The target, a bacterial GNAT family acetyltransferase: MWHACGLTRPWNDPRADLDQARAGATSTVLVARRAGVVVGTVMAGVDGHRGWVYYLGVQPGEQGRGLGSALLRAAEAWLGAHGARKVQLMVRTGNPVSGFYAGHGYAVQDCLVLGRWLEPAAG

The starting binder, a nanobody: QVQLVESGGGMVQPGGSLRLSCAASGFTISDYDMSWVRRAPGKGPEWVSVIYTGENLESYADSVEGRFTISRDNAKNTLYLQMNSLKPEDTALYYCARLDDPNYRPKLYWGQGTQVTVSS

Predicted structure:
Amino acid sequence: MWHACGLTRPWNDPRADLDQARAGATSTVLVARRAGVVVGTVMAGVDGHRGWVYYLGVQPGEQGRGLGSALLRAAEAWLGAHGARKVQLMVRTGNPVSGFYAGHGYAVQDCLVLGRWLEPAAG
Amino acid sequence: QVQLVESGGGMVQPGGSLRLSCAASGFTISDYDMSWVRRAPGKGPEWVSVIYTGENLESYADSVEGRFTISRDNAKNTLYLQMNSLKPEDTALYYCARLDDPNYRPKLYWGQGTQVTVSS
Repeated sequence: MWHACGLTRPWNDPRADLDQARAGATSTVLVARRAGVVVGTVMAGVDGHRGWVYYLGVQPGEQGRGLGSALLRAAEAWLGAHGARKVQLMVRTGNPVSGFYAGHGYAVQDCLVLGRWLEPAAG
Repeated sequence: QVQLVESGGGMVQPGGSLRLSCAASGFTISDYDMSWVRRAPGKGPEWVSVIYTGENLESYADSVEGRFTISRDNAKNTLYLQMNSLKPEDTALYYCARLDDPNYRPKLYWGQGTQVTVSS
């Protein structure tokens, strides 16, 4: 029996997977402003009890000013309100932003992320 | 004890405006990130807006950006949501929430909500 990387929902529970698919994914996008100027955004989503941060972007002039932490906290609160008990995200290998997430208690999960293009580029 | 009491909801026609208030007690609102959250019929909670501690920083859901303004009056310990150009899709029960995440363990405190109904 195969389990996905220590996540709270093992593949061997098809009724739980069907209930979550039936409930659908819920997501949110928050646009942050400082003094009326857009300075960042976060996108988060919940799939059953599993939360994801899909995107967190901070304008270069706002980096190091706590905006990323503020947006992440808001996304985590939103995810908790939607029943998420764990939040995950993906960071490209070698991206120094991984230290930012480690400072917020995010840890590397013992799993691989595998992808496939469905619409490859021409040629 | 933390208490949040929302008010200011009502029935309004499309294009109209409302201002929601949230009176907080048991804590100082300037010390916390504060939020408006709404729940439309048959839908889960939607984060409408967040006002952060510090330098004039707030965020909005993309669906309300440019139409809604979050603010607070620290002397009255009250959070506000000015809602302009209201649409039927804005019909929901609106809640005030305190975002409480001192160690990356988010905890929310909620009020009872105030109903906003936008219809002809």

Residues are numbered sequentially along each chain, without an antibody numbering scheme. All structures and outcomes here are computed predictions, plausible but unconfirmed by measurement.

The site pairs a target strand, V29 to R34, with a helix running from about L67 to H82. The nanobody's E58, Y60 and D62 line up along the strand through backbone hydrogen bonds, while its W47, Y52 and P106 rest on the helix. That helix offers a face rich in alanine (A70, A74, A77 and A81), and the target's R33, R34, R65 and R73 add positive charge.

Each trial makes replacements in the template, meaning the best nanobody so far, and is judged against it.

## Trial 1: Positions 33, 58, 99 and 106

Q: Is changing D to S at position 33, E to Y at 58, L to M at 99 and P to M at 106 likely to hurt the interaction?

A: Yes, it likely hurts a great deal. In the template, D33 forms a salt bridge with target R73, E58 pairs with the backbone of target R33, L99 grazes target A77, and P106 rests on target E76 and A77. The variant has no reliable placement. Losing the salt bridge may matter, but the four effects can't be separated.

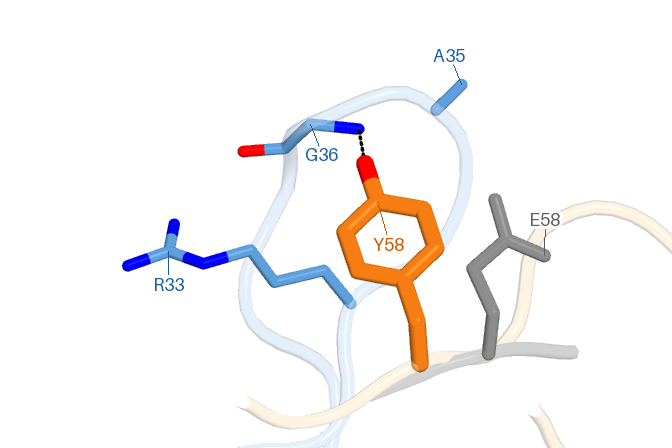
E to Y at position 58 near target R33, A35 and G36, with the old side chain gray, the new one orange and target residues blue. Here and below, any dashes link polar atoms that lie close in one sampled model; the discussion ignores those that don't recur across predictions.

## Trial 2: Histidine at 52

Q: Does the variant with Y to H at position 52 hold the target more tightly?

A: Seemingly not; its predicted grip loosens sharply. Y52, in CDR2, lies against target A70, and with histidine no convincing complex emerges. A smaller, more polar ring may cover this nonpolar spot poorly.

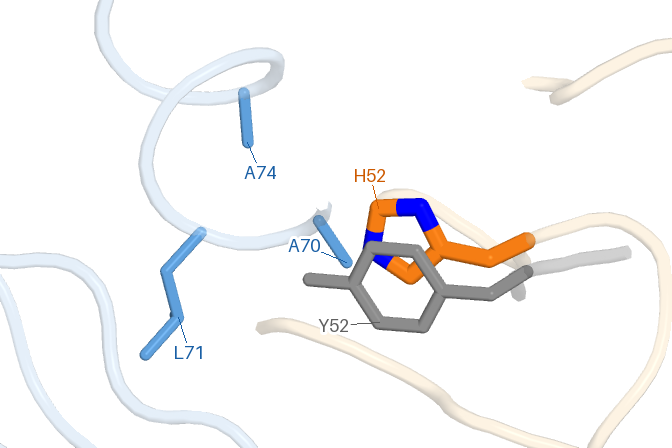
Y to H at position 52, beside target A70, L71 and A74.

## Trial 3: Methionine at 52

Q: Does Y to M at position 52 make a stronger or weaker binder than the template?

A: Much weaker, by prediction. Methionine is hydrophobic but flexible, without the flat ring that tyrosine sets against target A70. The variant finds no dependable fit, suggesting that greasiness alone isn't enough here.

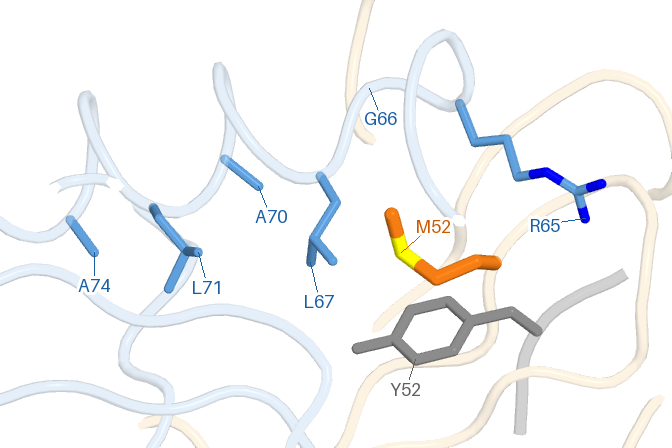
Y to M at position 52, with target R65 to L67, A70, L71 and A74.

## Trial 4: Positions 55, 56, 59 and 104

Q: Would E to Y at position 55, N to E at 56, S to F at 59 and Y to L at 104 harm the interaction?

A: Yes, severe harm is expected. The template's E55 forms salt bridges with target R34 and R65, N56 bonds to the backbone of target A35, and S59 touches target A32; Y104 has no steady partner. How the variant would sit is unclear. Lost charge pairing and crowding beside the strand are both possible causes.

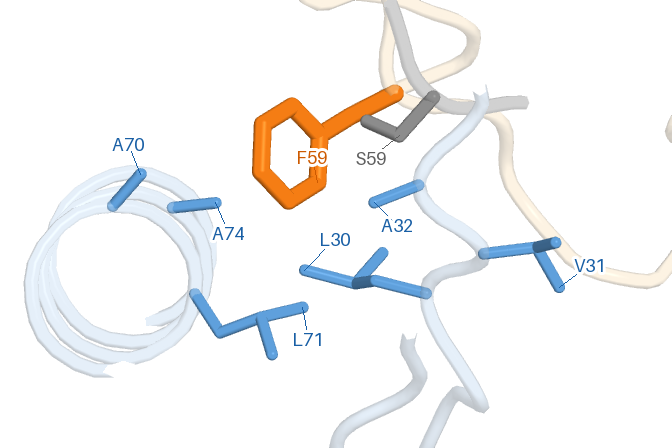
S to F at position 59, among target L30 to A32, A70, L71 and A74.

## Trial 5: Positions 56, 59, 99 and 101

Q: Does the hold tighten with N to L at position 56, S to K at 59, L to A at 99 and D to K at 101?

A: Apparently not; the modelled hold is far looser. Beforehand, N56 and S59 meet target A35 and A32, while L99 and D101 just brush target A77 and R73. Afterward, the nanobody can't be placed with confidence. Two new lysines may suit this arginine-rich site badly, though neither is tested alone.

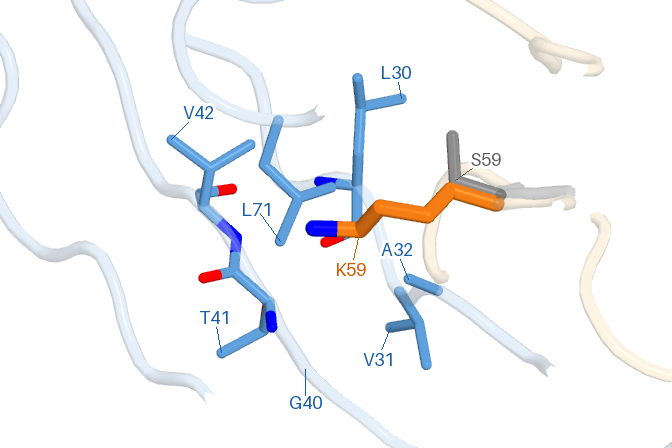
S to K at position 59, with the variant laid onto the earlier design's pose near target L30 to A32, G40 to V42 and L71.

## Trial 6: Positions 59, 101, 104 and 108

Q: Is binding stronger or weaker with S to I at position 59, D to F at 101, Y to K at 104 and L to Y at 108?

A: Stronger, as modelled, and this becomes the template. I59 reaches beyond target A32 to L30, A70, L71 and A74. In CDR3, F101 leans on target R73, which aspartate only skimmed, and K104 makes faint contact around target E76 and G103. Y108 turns leucine's glancing touch into a hydrogen bond to the backbone of target A77 and packing against A81. Elsewhere, Y52 gains a bond to the backbone of target A70. No single replacement can take the credit from this trial.

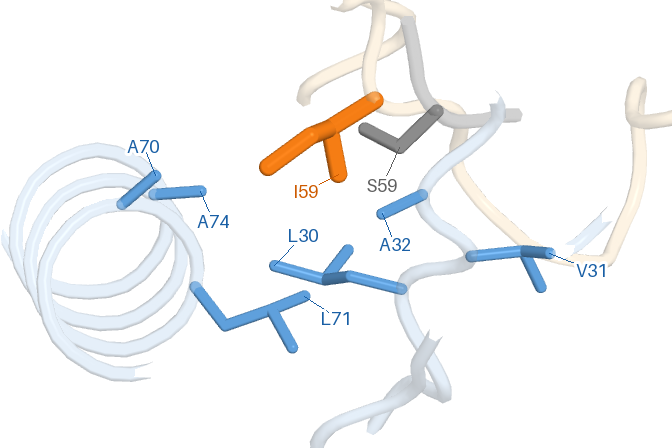
S to I at position 59, with target L30 to A32, A70, L71 and A74.

## Trial 7: Methionine at 99

Q: Could you tell me whether L to M at position 99 is likely to hurt?

A: Yes, it likely does. In this template, L99 of CDR3 sits against target A77, whereas methionine makes no lasting contact. Branched leucine may simply fill that space better than a more mobile chain.

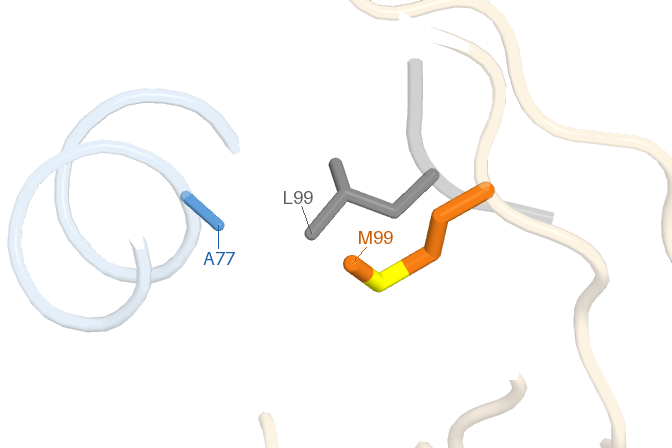
L to M at position 99, next to target A77.

## Trial 8: Glutamate at 108

Q: Does Y to E at position 108 give a firmer grip?

A: Seemingly not; the computed grip loosens. Tyrosine's bond to target A77 and its packing on target A81 both disappear, and glutamate finds no steady substitute. A carboxylate probably has little to gain on a patch of alanines.

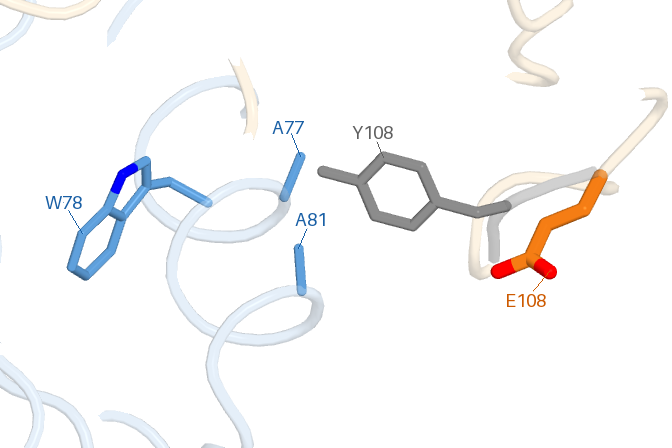
Y to E at position 108, near target A77, W78 and A81.

## Trial 9: Positions 57, 59, 104 and 108

Q: Do L to F at position 57, I to F at 59, K to N at 104 and Y to D at 108 strengthen or weaken binding?

A: They are predicted to weaken it greatly. The template has L57 on target L67, I59 between strand and helix, K104 at the fringe and Y108 on target A77 and A81. The variant yields no trustworthy arrangement. Two added rings may crowd CDR2, and aspartate at 108 may share glutamate's difficulty.

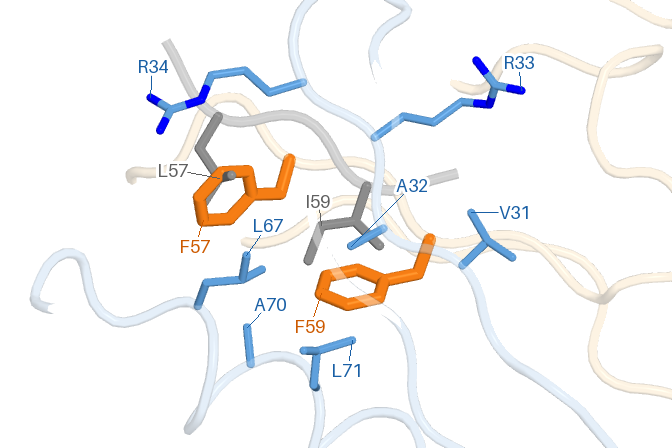
I to F at position 59 and L to F at 57, with target V31 to R34, L67, A70 and L71.

## Trial 10: Serine at 59

Q: Is I to S at position 59 likely to damage the interaction?

A: No, it is predicted to help a lot, and the variant becomes the template. Serine keeps only target A32 from isoleucine's broad set of neighbors. Meanwhile P45, W47 and Y52 gain packing on target H82, A81 and A74 respectively, although Y52 loses its bond to target A70. A small residue may let the whole face settle better. Since this restores the starting serine, the advantage over the start belongs to the three CDR3 replacements as a group.

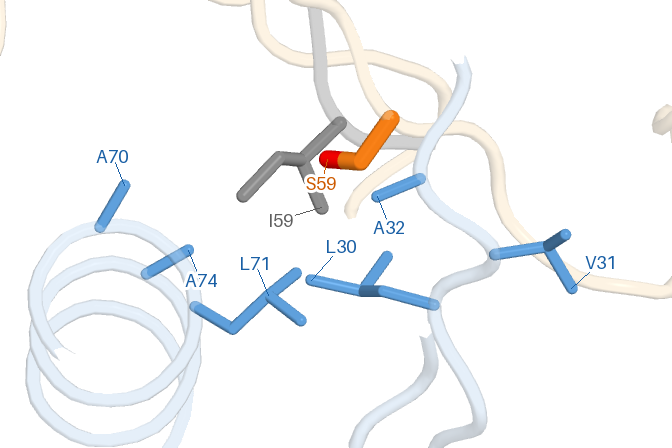
I to S at position 59, among target L30 to A32, A70, L71 and A74.

## Trial 11: Aspartate at 101

Q: Does the nanobody hold on more tightly with F to D at position 101?

A: It seems not; the predicted hold slackens. F101 lies against target R73 and A77. Aspartate could in principle pair with the arginine, yet it makes no stable contact. A broad ring seems the better partner here.

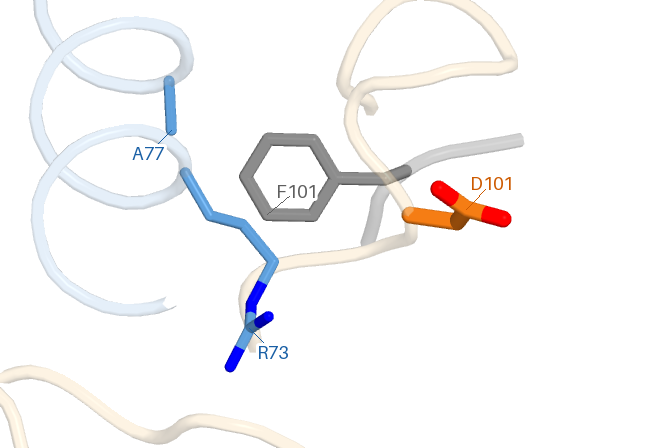
F to D at position 101, beside target R73 and A77.

## Trial 12: Tryptophan at 52

Q: Is the variant with Y to W at position 52 stronger or weaker than the template?

A: Far weaker, in the prediction. Y52 now covers target A70 and A74, and tryptophan leaves the complex without a credible pose. Its double ring may be too bulky. Together with histidine and methionine, it points to a need for tyrosine's particular shape.

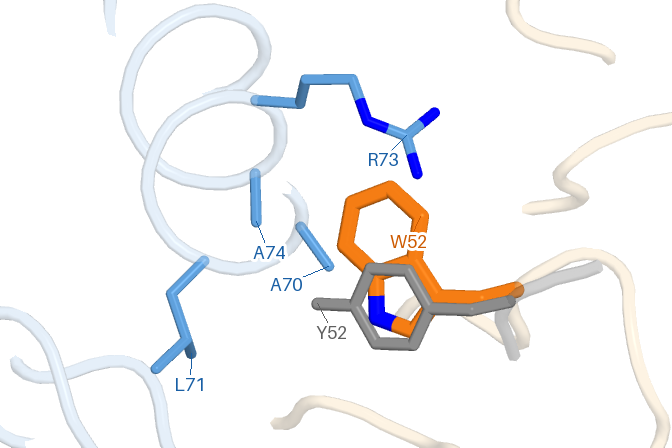
Y to W at position 52, with target A70, L71, R73 and A74.

## Trial 13: Valine at 57

Q: Should we expect L to V at position 57 to hurt?

A: Yes, it likely hurts. L57 in CDR2 spans target R34 and L67, but the shorter valine reaches only R34. N56 also loses its backbone bond to target A35. A new salt bridge from D62 to target R22 apparently doesn't compensate.

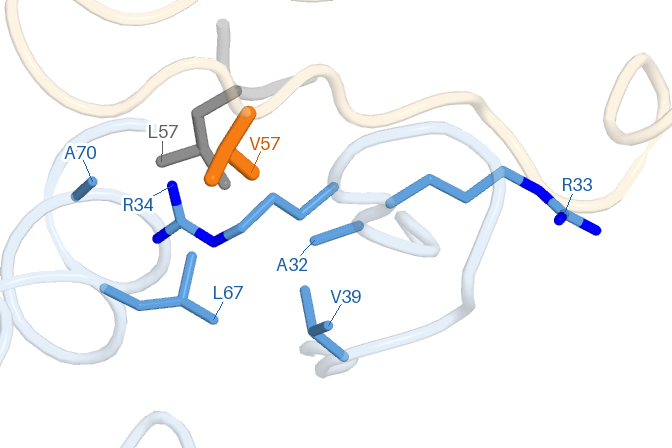
L to V at position 57, near target A32 to R34, V39, L67 and A70.

## Trial 14: Positions 50, 52, 57 and 59

Q: Do V to G at position 50, Y to K at 52, L to R at 57 and S to G at 59 tighten the grip?

A: Seemingly not; the modelled grip is far weaker. In the template, V50 grazes target A74 and the other three cover target A32, R34, L67, A70 and A74. No clear binding position remains. Glycines may loosen CDR2 while positive charges face an already positive surface, but the blame can't be divided.

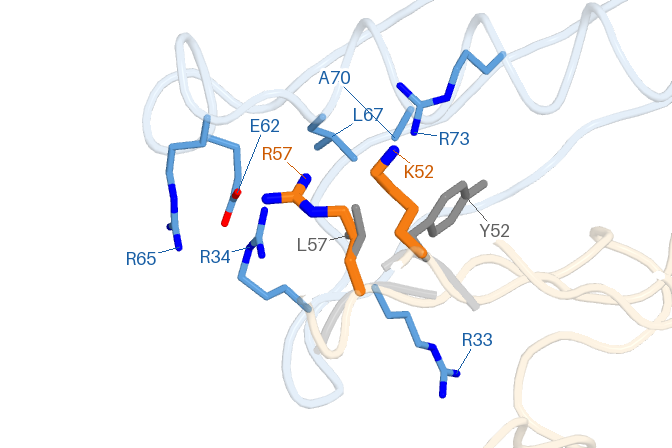
L to R at position 57 and Y to K at 52, laid onto the earlier design's pose near target R33, R34, R65, L67, A70 and R73.

## Trial 15: Glutamate at 54

Q: Does G to E at position 54 make a stronger or weaker binder?

A: Stronger, by prediction, so it joins the template. The CDR2 glycine has no steady contact, while glutamate rests on target G66 and forms a salt bridge with target R73. That gain seems to outweigh E55 losing its salt bridge to target R34.

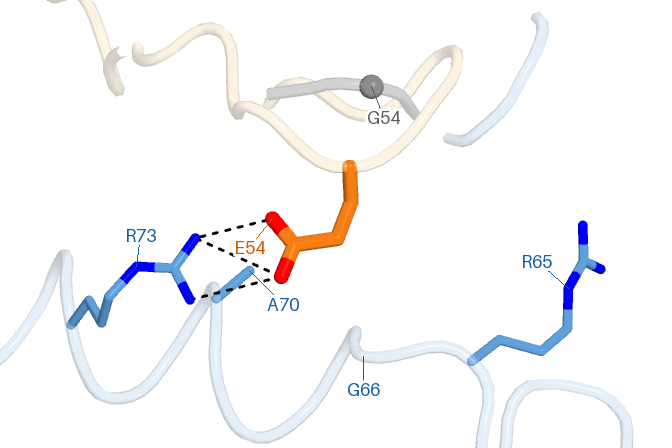
G to E at position 54, with the old binder laid onto the new pose beside target R65, G66, A70 and R73.

## Trial 16: Aspartate at 56

Q: Is N to D at position 56 likely to hurt the interaction?

A: No, the predicted interaction stays about the same, and the template keeps N56. Both residues touch target A35 and bond to it backbone to backbone, which probably explains why a similarly sized side chain changes little.

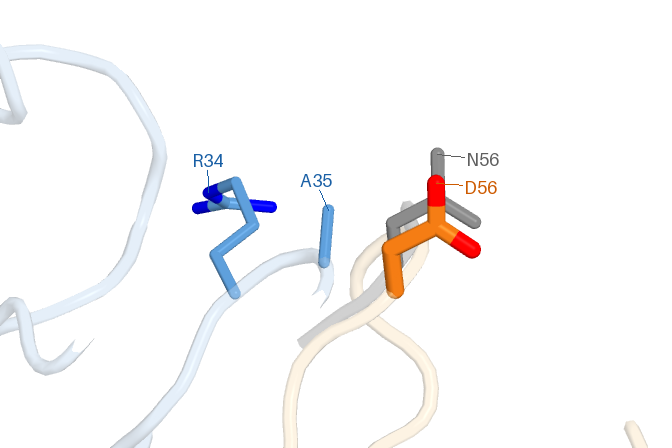
N to D at position 56, next to target R34 and A35.

## What the target wants

The best design overall comes from trial 15: QVQLVESGGGMVQPGGSLRLSCAASGFTISDYDMSWVRRAPGKGPEWVSVIYTEENLESYADSVEGRFTISRDNAKNTLYLQMNSLKPEDTALYYCARLDFPNKRPKYYWGQGTQVTVSS

It carries G to E at position 54, D to F at 101, Y to K at 104 and L to Y at 108. It is predicted to bind far better than the start, with a confidently modelled interface.

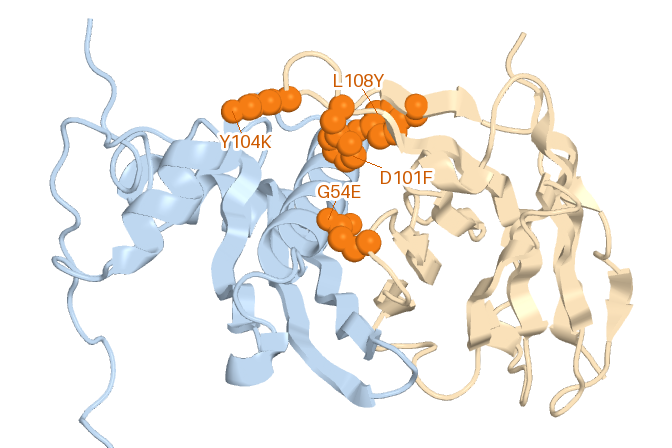
The whole final complex, with the target pale blue, the binder pale orange and side chains that differ from the start as orange spheres.

Along the target's strand and adjoining loop, the predictions favor backbone pairing through binder positions 56, 58, 60 and 62. They prefer a small serine at 59 despite isoleucine's wider contacts, and a leucine at 57 long enough to reach target L67. Position 56 accepts either N or D.

Over the helix, they favor rings and nonpolar surface: Y52, L99, F101 and Y108, alongside the untested framework contacts P45 and W47. K104 bonds to the backbone of target G103, though its own contribution is never isolated. Acidic residues suit places where they can reach an arginine, as D33 and E54 do with target R73 and E65 does with target R33.

The predictions argue against replacing Y52, shortening L57, putting methionine at 99, or placing acids at 101 or 108. Bulky rings at 59 and added positive charge in CDR2 also look risky, although that evidence comes only from combined replacements.